The target is an OstA-like protein from Flavobacteriales, and the sequence used here may be just one domain of it.

Target sequence: MKNLKLLSTFLLVLCSHLIFSQQKSNDDTLNFKGDNSKRNLKEKITVFTGNVSLSSKSISFENAEKVIVDEKANEVKIYKPQNFKIIHVEGLSKTGKNPEDVIIYNTKTKIVSI

Starting design, a 75-residue minibinder: MEIKFPKNFKFDQLQLMRYLVQELGAETNAEEVEFTKQSDRVYRLRITAEDGKVYEYRLRFDEDDGARVEIERLQ

The two are predicted to dock like this:
């Protein structure tokens, strides 16, 4: 895919930005944004804090207090989101009473647990 | 149903952190990475290696879409 890269390095930078934008049609990638994110590389856990938002074709939300992405468990734990919306998922599950307003999204099964 | 989220940041921060670790933290022993917003287009990237050494960078995005990132090593 980088035949023209041999001609110019700035084309590589542009391609990287397009990949990171996640704005392509039919892209179902989760696009997280927050004021702070901290990732433990060994455990593959990333914690987003500070006005955390997500835009995707599956779910969306804004102004969550914290989001924990656990790649090994295929889970996204979403704490106290605002304007949480389910757009297209495979199913819903009930987690019982949740005193922290935690929503769990499984990225493998695509099931939202509330 | 669908919501259009205001795009103050166009990048998936998780993918951006992974990319930046590869480009900047080619230090083979990075253990923890922290990405902190300091202003609209300025972020701090802090990489902690397994031996405890800390590498810090300031990232400046020149536009809202993140077409270009200027990176300055702080330590």
């Amino acid at each position: 895919m980088k035949n023209l890269k041999l001609l110019s390095t700035f084309l590589l930078v542009l391609c990287s930005h397009l990949i990171f934008s996640q704005q392509k049609s039919n892209d179902d990638t989760l696009n997280f944004k927050g004021d702070n994110s901290k990732r433990n590389l060994k455990e593959k856990i990333t914690v987003f804090t500070g006005n955390v938002s997500l835009s995707s074709k599956s779910i969306s939300f804004e102004n969550a207090e914290k989001v924990i992405v656990d790649e090994k468990a295929n889970e996204v734990k979403i704490y106290k989101p605002q304007n949480f919306k389910i757009i297209h998922v495979e199913g819903l599950s009930k987690t019982g009473k949740n005193p922290e307003d935690v929503i769990i999204y499984n990225t493998k099964t695509k099931i939202v647990s509330i | 149903m669908e919501i259009k989220f205001p795009k103050n940041f166009k990048f998936d921060q998780l993918q951006l952190m992974r990319y930046l670790v590869q480009e900047l933290g080619a230090e083979t022993n990075a253990e923890e990475v922290e990405f902190t917003k300091q202003s609209d287009r300025v972020y701090r990237l802090r990489i902690t290696a397994e031996d405890g050494k800390v590498y810090e960078y300031r990232l400046r995005f020149d536009e809202d879409d993140g077409a270009r990132v200027e990176i300055e090593r702080l330590q």

The site on the target is mostly strand. It takes in the stretch from T29 to K42, along with T46, F48, V69 and E71, and mixes polar, charged and nonpolar side chains. All structures and binding effects here are computed, and none is measured. At the outset, the binder cannot be placed on the target with confidence.

Step 1 is K10Q, which removes a positive charge from a binder loop. With the starting pose uncertain, K10 has no known partner. The edit is predicted to be harmless but no help, and the starting design remains the running best. Q10 makes no lasting contact with the target, which probably explains why its charge matters little.

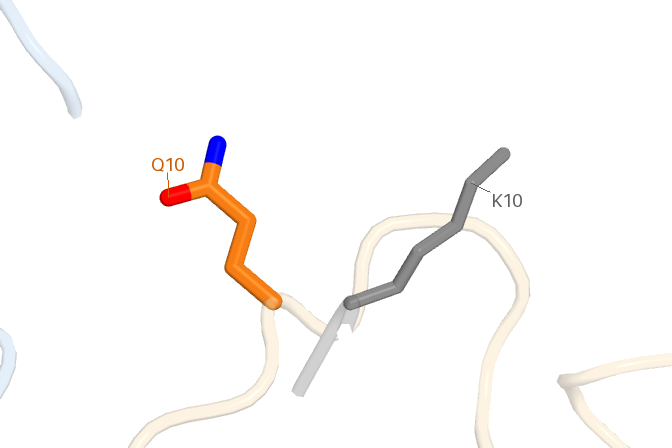
Close-up of K10Q, with the old side chain gray and the new one orange; target residues, otherwise blue, are too distant to be drawn. Throughout, dashed lines are the polar contacts of just the one model drawn; the discussion ignores those that don't recur across predictions.

Step 2, K10Q/D12N, puts neutral amides in place of two charged binder loop residues, neither with a known contact. Computed binding stays about level, and the pair is not kept. The placement is still uncertain, so the contacts offer no explanation.

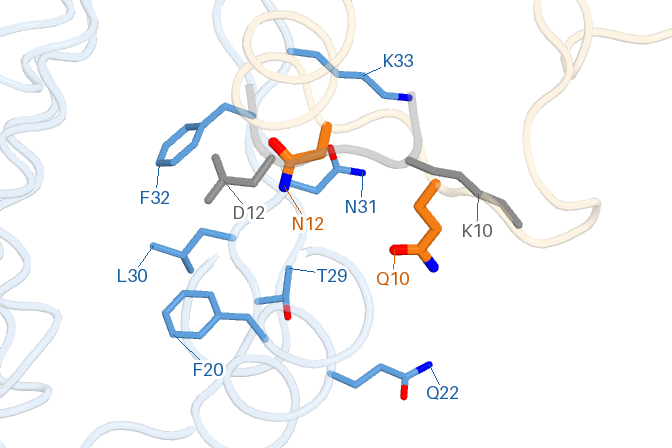
K10Q/D12N, shown with target residues F20, Q22 and T29 through K33.

Step 3 is D12R/E34M, reversing a charge in the binder loop and replacing an acid on its first strand with methionine. Neither old residue has a defined partner. Predicted affinity is lower, and both edits are dropped. No reliable pose emerges, and the loss cannot be assigned to either edit.

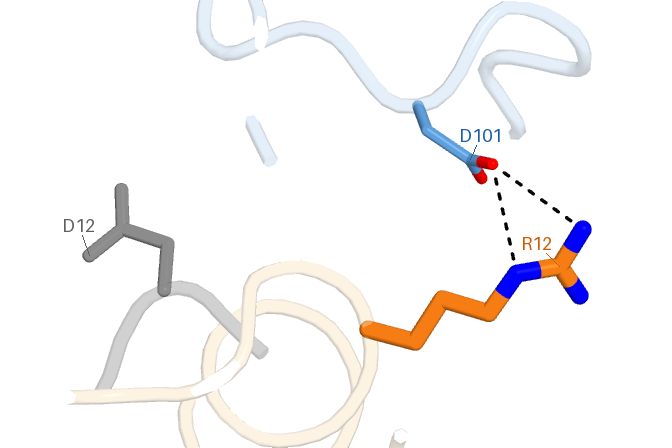
D12R, shown with target residue D101.

Step 4 tries R68N on the binder's fourth strand, where the arginine has no assignable contact. The variant scores about the same as the running best and is set aside. Its position on the target is unresolved, so little can be said about this side chain.

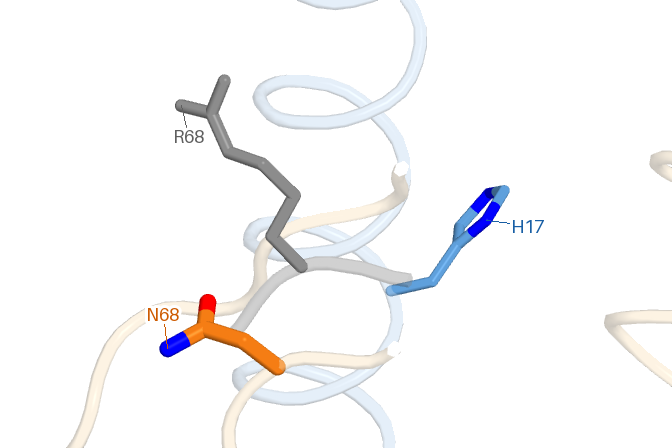
R68N, shown with target residue H17.

Step 5, I3D/L14I, puts an acid in a loop near the binder's N terminus and moves the branch point of a nonpolar side chain on its first helix. Neither I3 nor L14 has an established contact. Computed binding goes up sharply, and this becomes the running best.

The binder now has a well-defined pose, with I14 nestled against target F32, T46, F48 and V69, while D3 finds no regular partner. That patch is largely nonpolar, and isoleucine, which branches closer to the backbone than leucine, may fit its shape better. The contacts make L14I the likelier cause, but no variant separates the two edits.

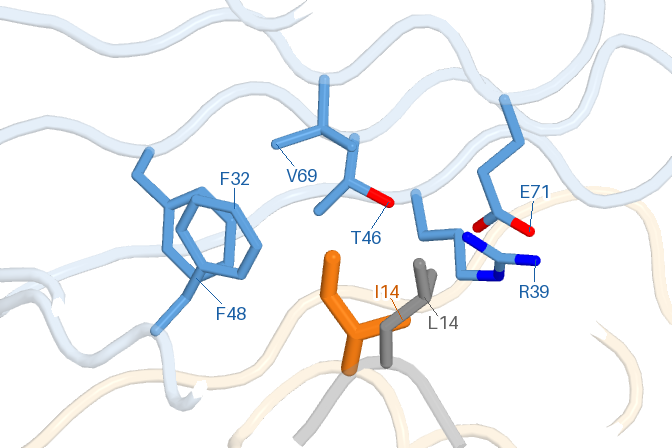
L14I, shown with target residues F32, R39, T46, F48, V69 and E71.

Step 6 is Q13R, on the first helix. Binder Q13 shares a backbone hydrogen bond with target F32, lies against K33 and hydrogen-bonds to the backbone of G34. The edit is predicted to weaken binding greatly and is discarded. The binder can no longer be placed reliably. Arginine probably cannot reproduce the glutamine's fit against the target backbone, and it would bring a positive charge close to target K33.

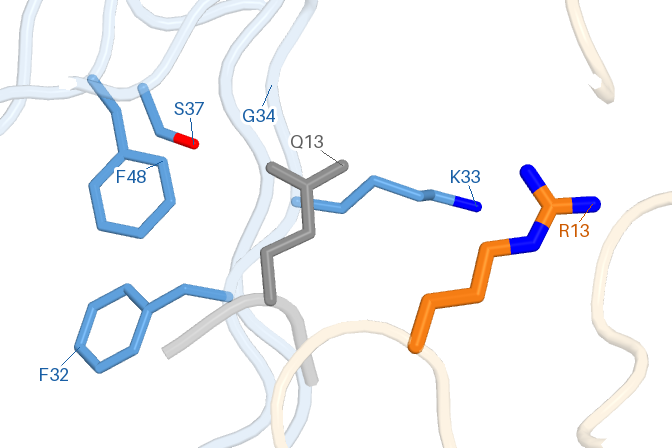
Q13R, shown with target residues F32, K33, G34, S37 and F48.

Step 7 makes E31I on the binder's first strand, where E31 pairs with target L41 through a backbone hydrogen bond. The variant scores far below the running best, which stands. I31 keeps that bond, but the pose shifts and binder Q13 gains a contact with target F48. These contacts do not readily explain the loss. One possibility is that a bulky, beta-branched side chain fits poorly beside target L41 and displaces the binder.

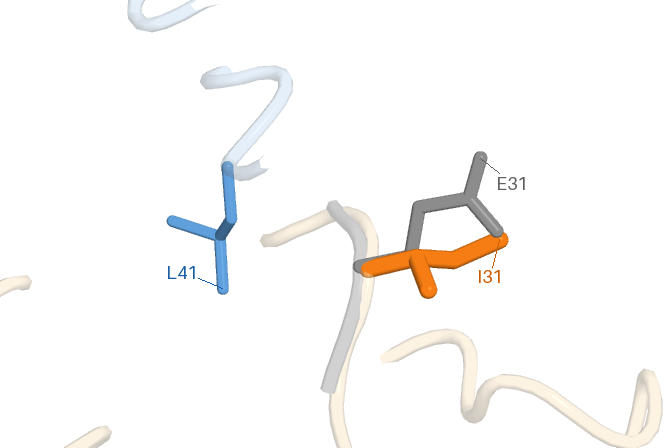
E31I, shown with target residue L41.

Step 8 is Q13M/E50K. Binder Q13 engages target F32, K33 and G34 as before, while E50 sits in a loop with no persistent target contact. Predicted affinity is much lower, and neither edit is carried forward. The pose is again lost. Methionine is close to glutamine in size but lacks its amide, so both replacements of Q13 are consistent with a need for the hydrogen bond to target G34. The charge reversal at binder position 50 could also contribute.

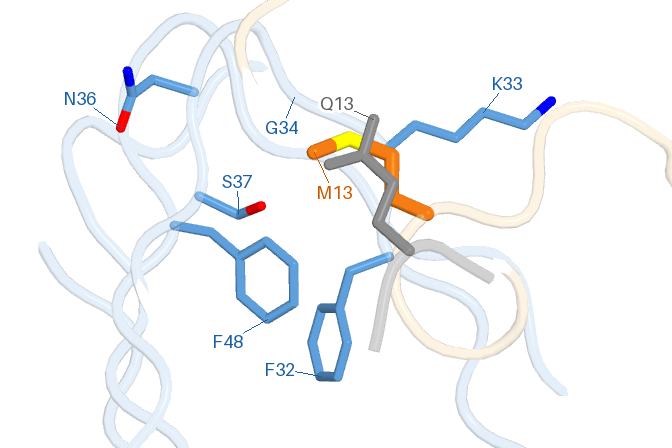
Q13M, shown with target residues F32, K33, G34, N36, S37 and F48.

Step 9, K37S, shortens a residue on the first strand. Binder K37 makes a backbone hydrogen bond with target D35 and also rests against it. Computed binding goes down steeply, so the lysine stays. The serine variant has no dependable placement. Since serine has the same backbone groups, the side chain probably matters, through its long contact surface, its positive charge near the aspartate, or both.

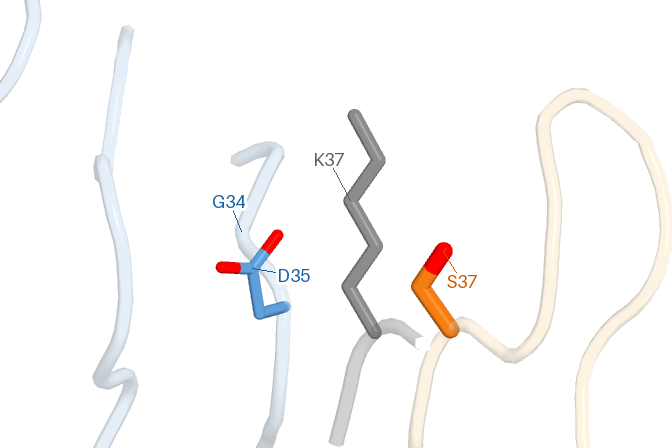
K37S, shown with target residues G34 and D35.

Step 10 is F35L on the same strand, where the backbone of binder F35 hydrogen-bonds to target S37. The edit is predicted to be helpful and enters the running best. L35 retains the backbone-to-backbone pairing with S37, though the additional hydrogen bonding to that residue disappears as the pose shifts. The contacts alone do not account for the gain. A smaller nonpolar side chain may let the strand settle more comfortably.

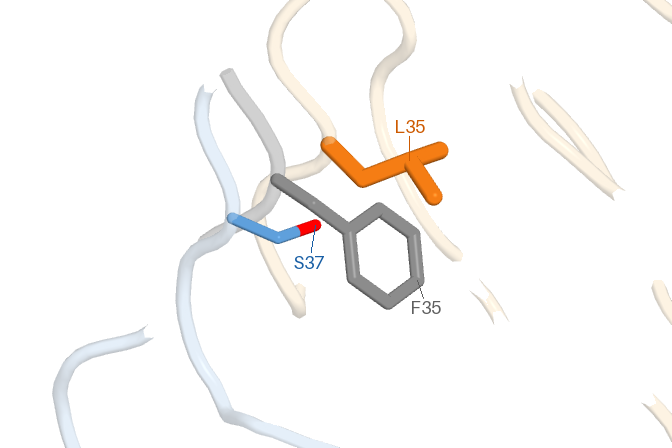
F35L, shown with target residue S37.

Step 11 tries E31S, with binder E31 still joined to target L41 through the backbone. Predicted affinity is higher, and the serine is carried forward. The backbone bond persists in a shifted pose. Glutamate, isoleucine and serine all make this bond, so it cannot be what distinguishes them. Nor is removing the charge enough, since isoleucine does that too. Small size is the more plausible advantage.

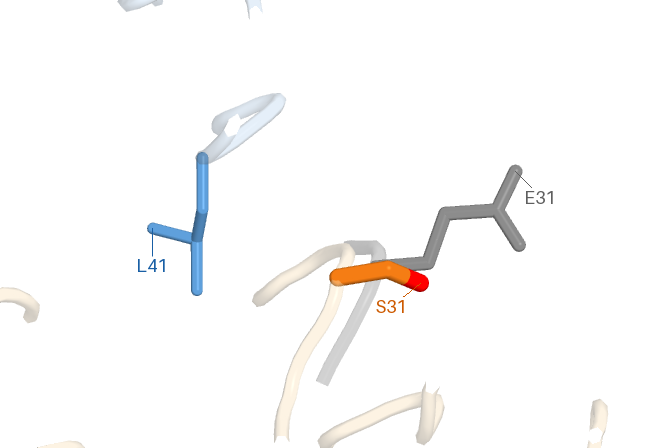
E31S, shown with target residue L41.

Step 12 is R18L/S31A. On the first helix, binder R18 forms a salt bridge with target E71 but also lies near the like charge of target R39. Binder S31 has the backbone bond to target L41. Together the edits are predicted to strengthen binding, giving a new running best.

The pose adjusts, L18 leans on target R39, and A31 preserves the backbone bond. Leucine plausibly relieves the repulsion between the arginines and covers the aliphatic part of R39, which may outweigh the lost salt bridge. This step alone cannot divide the credit between the edits.

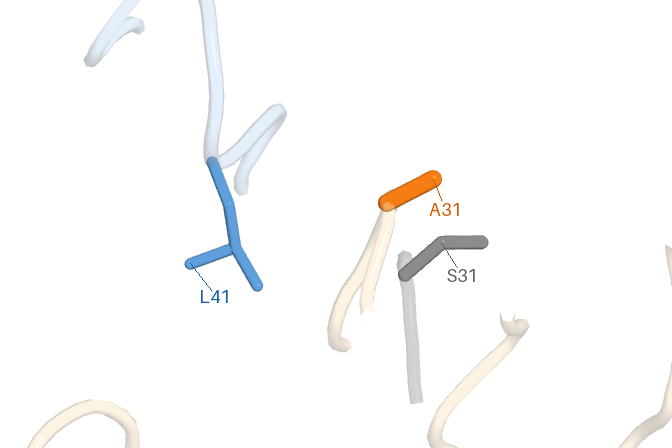
S31A, shown with target residue L41.

Step 13, V33A/E34W, changes the middle of the first strand. Binder V33 pairs with the backbone of target R39 and touches L41, while binder E34 hydrogen-bonds to target N36 and lies against both N36 and K38. The pair is predicted to be very harmful and is dropped. No trustworthy pose remains. Alanine would offer L41 less nonpolar surface and favors strands less than valine, while tryptophan would put a large ring among polar residues. Either could be responsible.

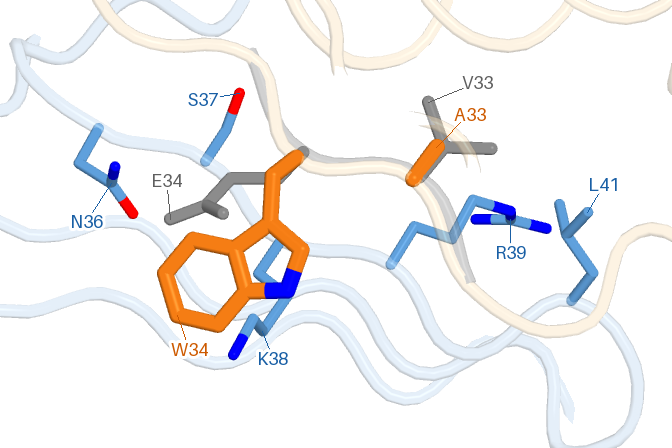
V33A/E34W, shown with target residues N36, S37, K38, R39 and L41.

Step 14 is F9A/A31S. Binder F9 is a loop residue with no consistent target contact, and A31 holds the backbone bond to target L41. Computed binding is essentially unchanged, and the running best stays. A9 likewise has no regular partner and S31 keeps the bond, while the pose shifts and binder M17 loses contact with target R39. Serine and alanine appear about equally suitable at position 31. That points toward R18L as the source of the gain in step 12, though the accompanying F9A leaves some doubt.

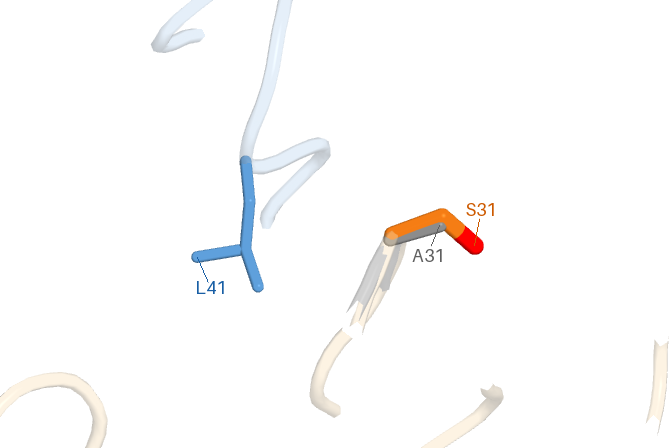
A31S, shown with target residue L41.

Step 15 makes I14F on the first helix, where the isoleucine sits against target F32, T46, F48 and V69. The variant scores level with the running best and is not adopted. F14 covers the same patch and also reaches target E71. Elsewhere, binder M17 gains a contact with target K38, while binder E32 loses its salt bridge to that lysine. The patch seems to have room for an aromatic ring, with the gains and losses perhaps cancelling.

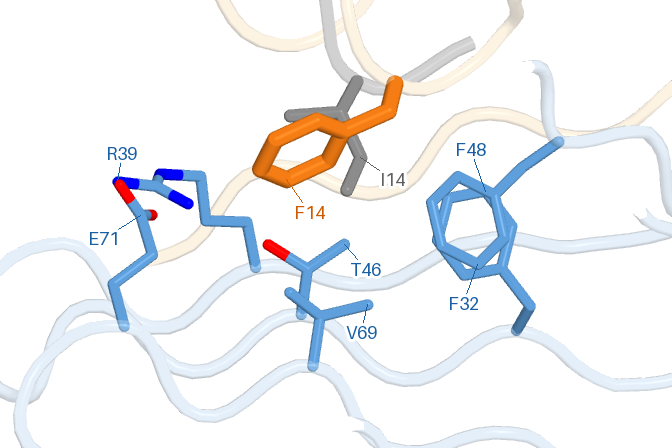
I14F, shown with target residues F32, R39, T46, F48, V69 and E71.

Step 16 is F11R/K53R. Binder F11, in a loop, only grazes target N31, F32 and K33, and K53 on the third strand has no stable contact. Predicted affinity is far lower, and both edits are rejected. The placement becomes uncertain, which such light contacts do not explain. F11 may support the loop leading into the helix, or an arginine there may be repelled by target K33. K53R is the milder change, but it is not tested alone.

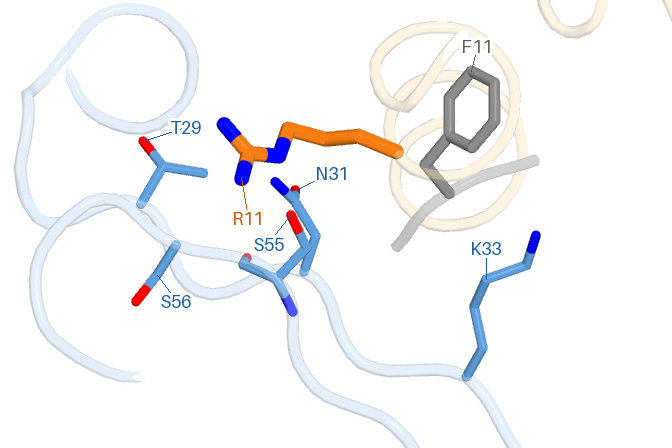
F11R, shown with target residues T29, N31, K33, S55 and S56.

Step 17, F9K/A30I, alters two binder loop residues. F9 has no sustained contact, and A30 just brushes target L41. Computed binding goes down by a large margin, leaving the running best as it is. The variant has no clear pose. Since position 9 accepts alanine in step 14, crowding by I30 near target L41 is a reasonable suspect, echoing E31I. Lysine adds a charge that alanine does not, however, so F9K may share the blame.

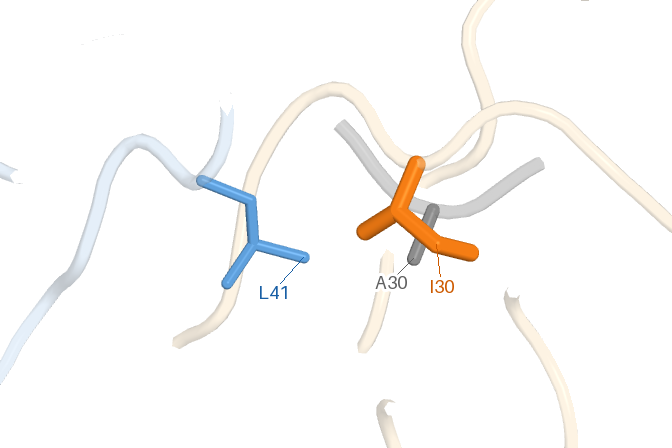
A30I, shown with target residue L41.

The best design overall is the one from step 12, which carries I3D/L14I/R18L/E31A/F35L relative to the start. It scores far above the starting design, and its interface is predicted with confidence.

Final sequence: MEDKFPKNFKFDQIQLMLYLVQELGAETNAAEVELTKQSDRVYRLRITAEDGKVYEYRLRFDEDDGARVEIERLQ

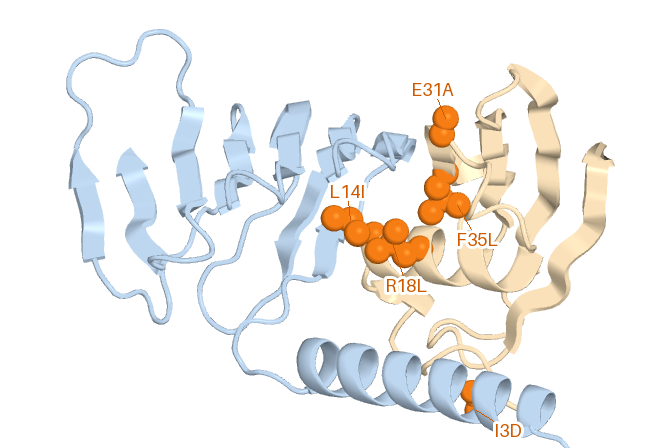
The whole final complex, with the target pale blue, the binder pale orange and the side chains that differ from the start as orange spheres.

The predictions favor a binder that lays a strand alongside the target's own, with binder positions 31, 33, 35 and 37 pairing through the backbone with target L41, R39, S37 and D35, respectively. Side chains along this strand still matter. Position 31 does best small, as alanine or serine, position 35 prefers leucine to phenylalanine, and position 37 prefers lysine to serine. Binder V33 against target L41 and binder E34 against target N36 and K38 are worth keeping, though in this pose they are only changed together. The modelled salt bridge from binder E32 to target K38 and hydrogen bond from binder T36 to target N36 complete the strand, but neither position is edited.

On the helix, the predictions favor glutamine at position 13 to meet the target backbone, and isoleucine or phenylalanine at 14 to cover target F32, T46, F48 and V69. An uncharged, nonpolar residue such as leucine appears to suit position 18 beside target R39. Binder M17 and V21 extend that surface over target S37, R39 and L41.

The changes to avoid, by these predictions, are replacing the amide of binder Q13, shortening K37 and putting a bulky, branched residue at 31. Paired edits also argue, less firmly, against isoleucine at 30, arginine at 11 or 18, and alanine at 33 combined with tryptophan at 34.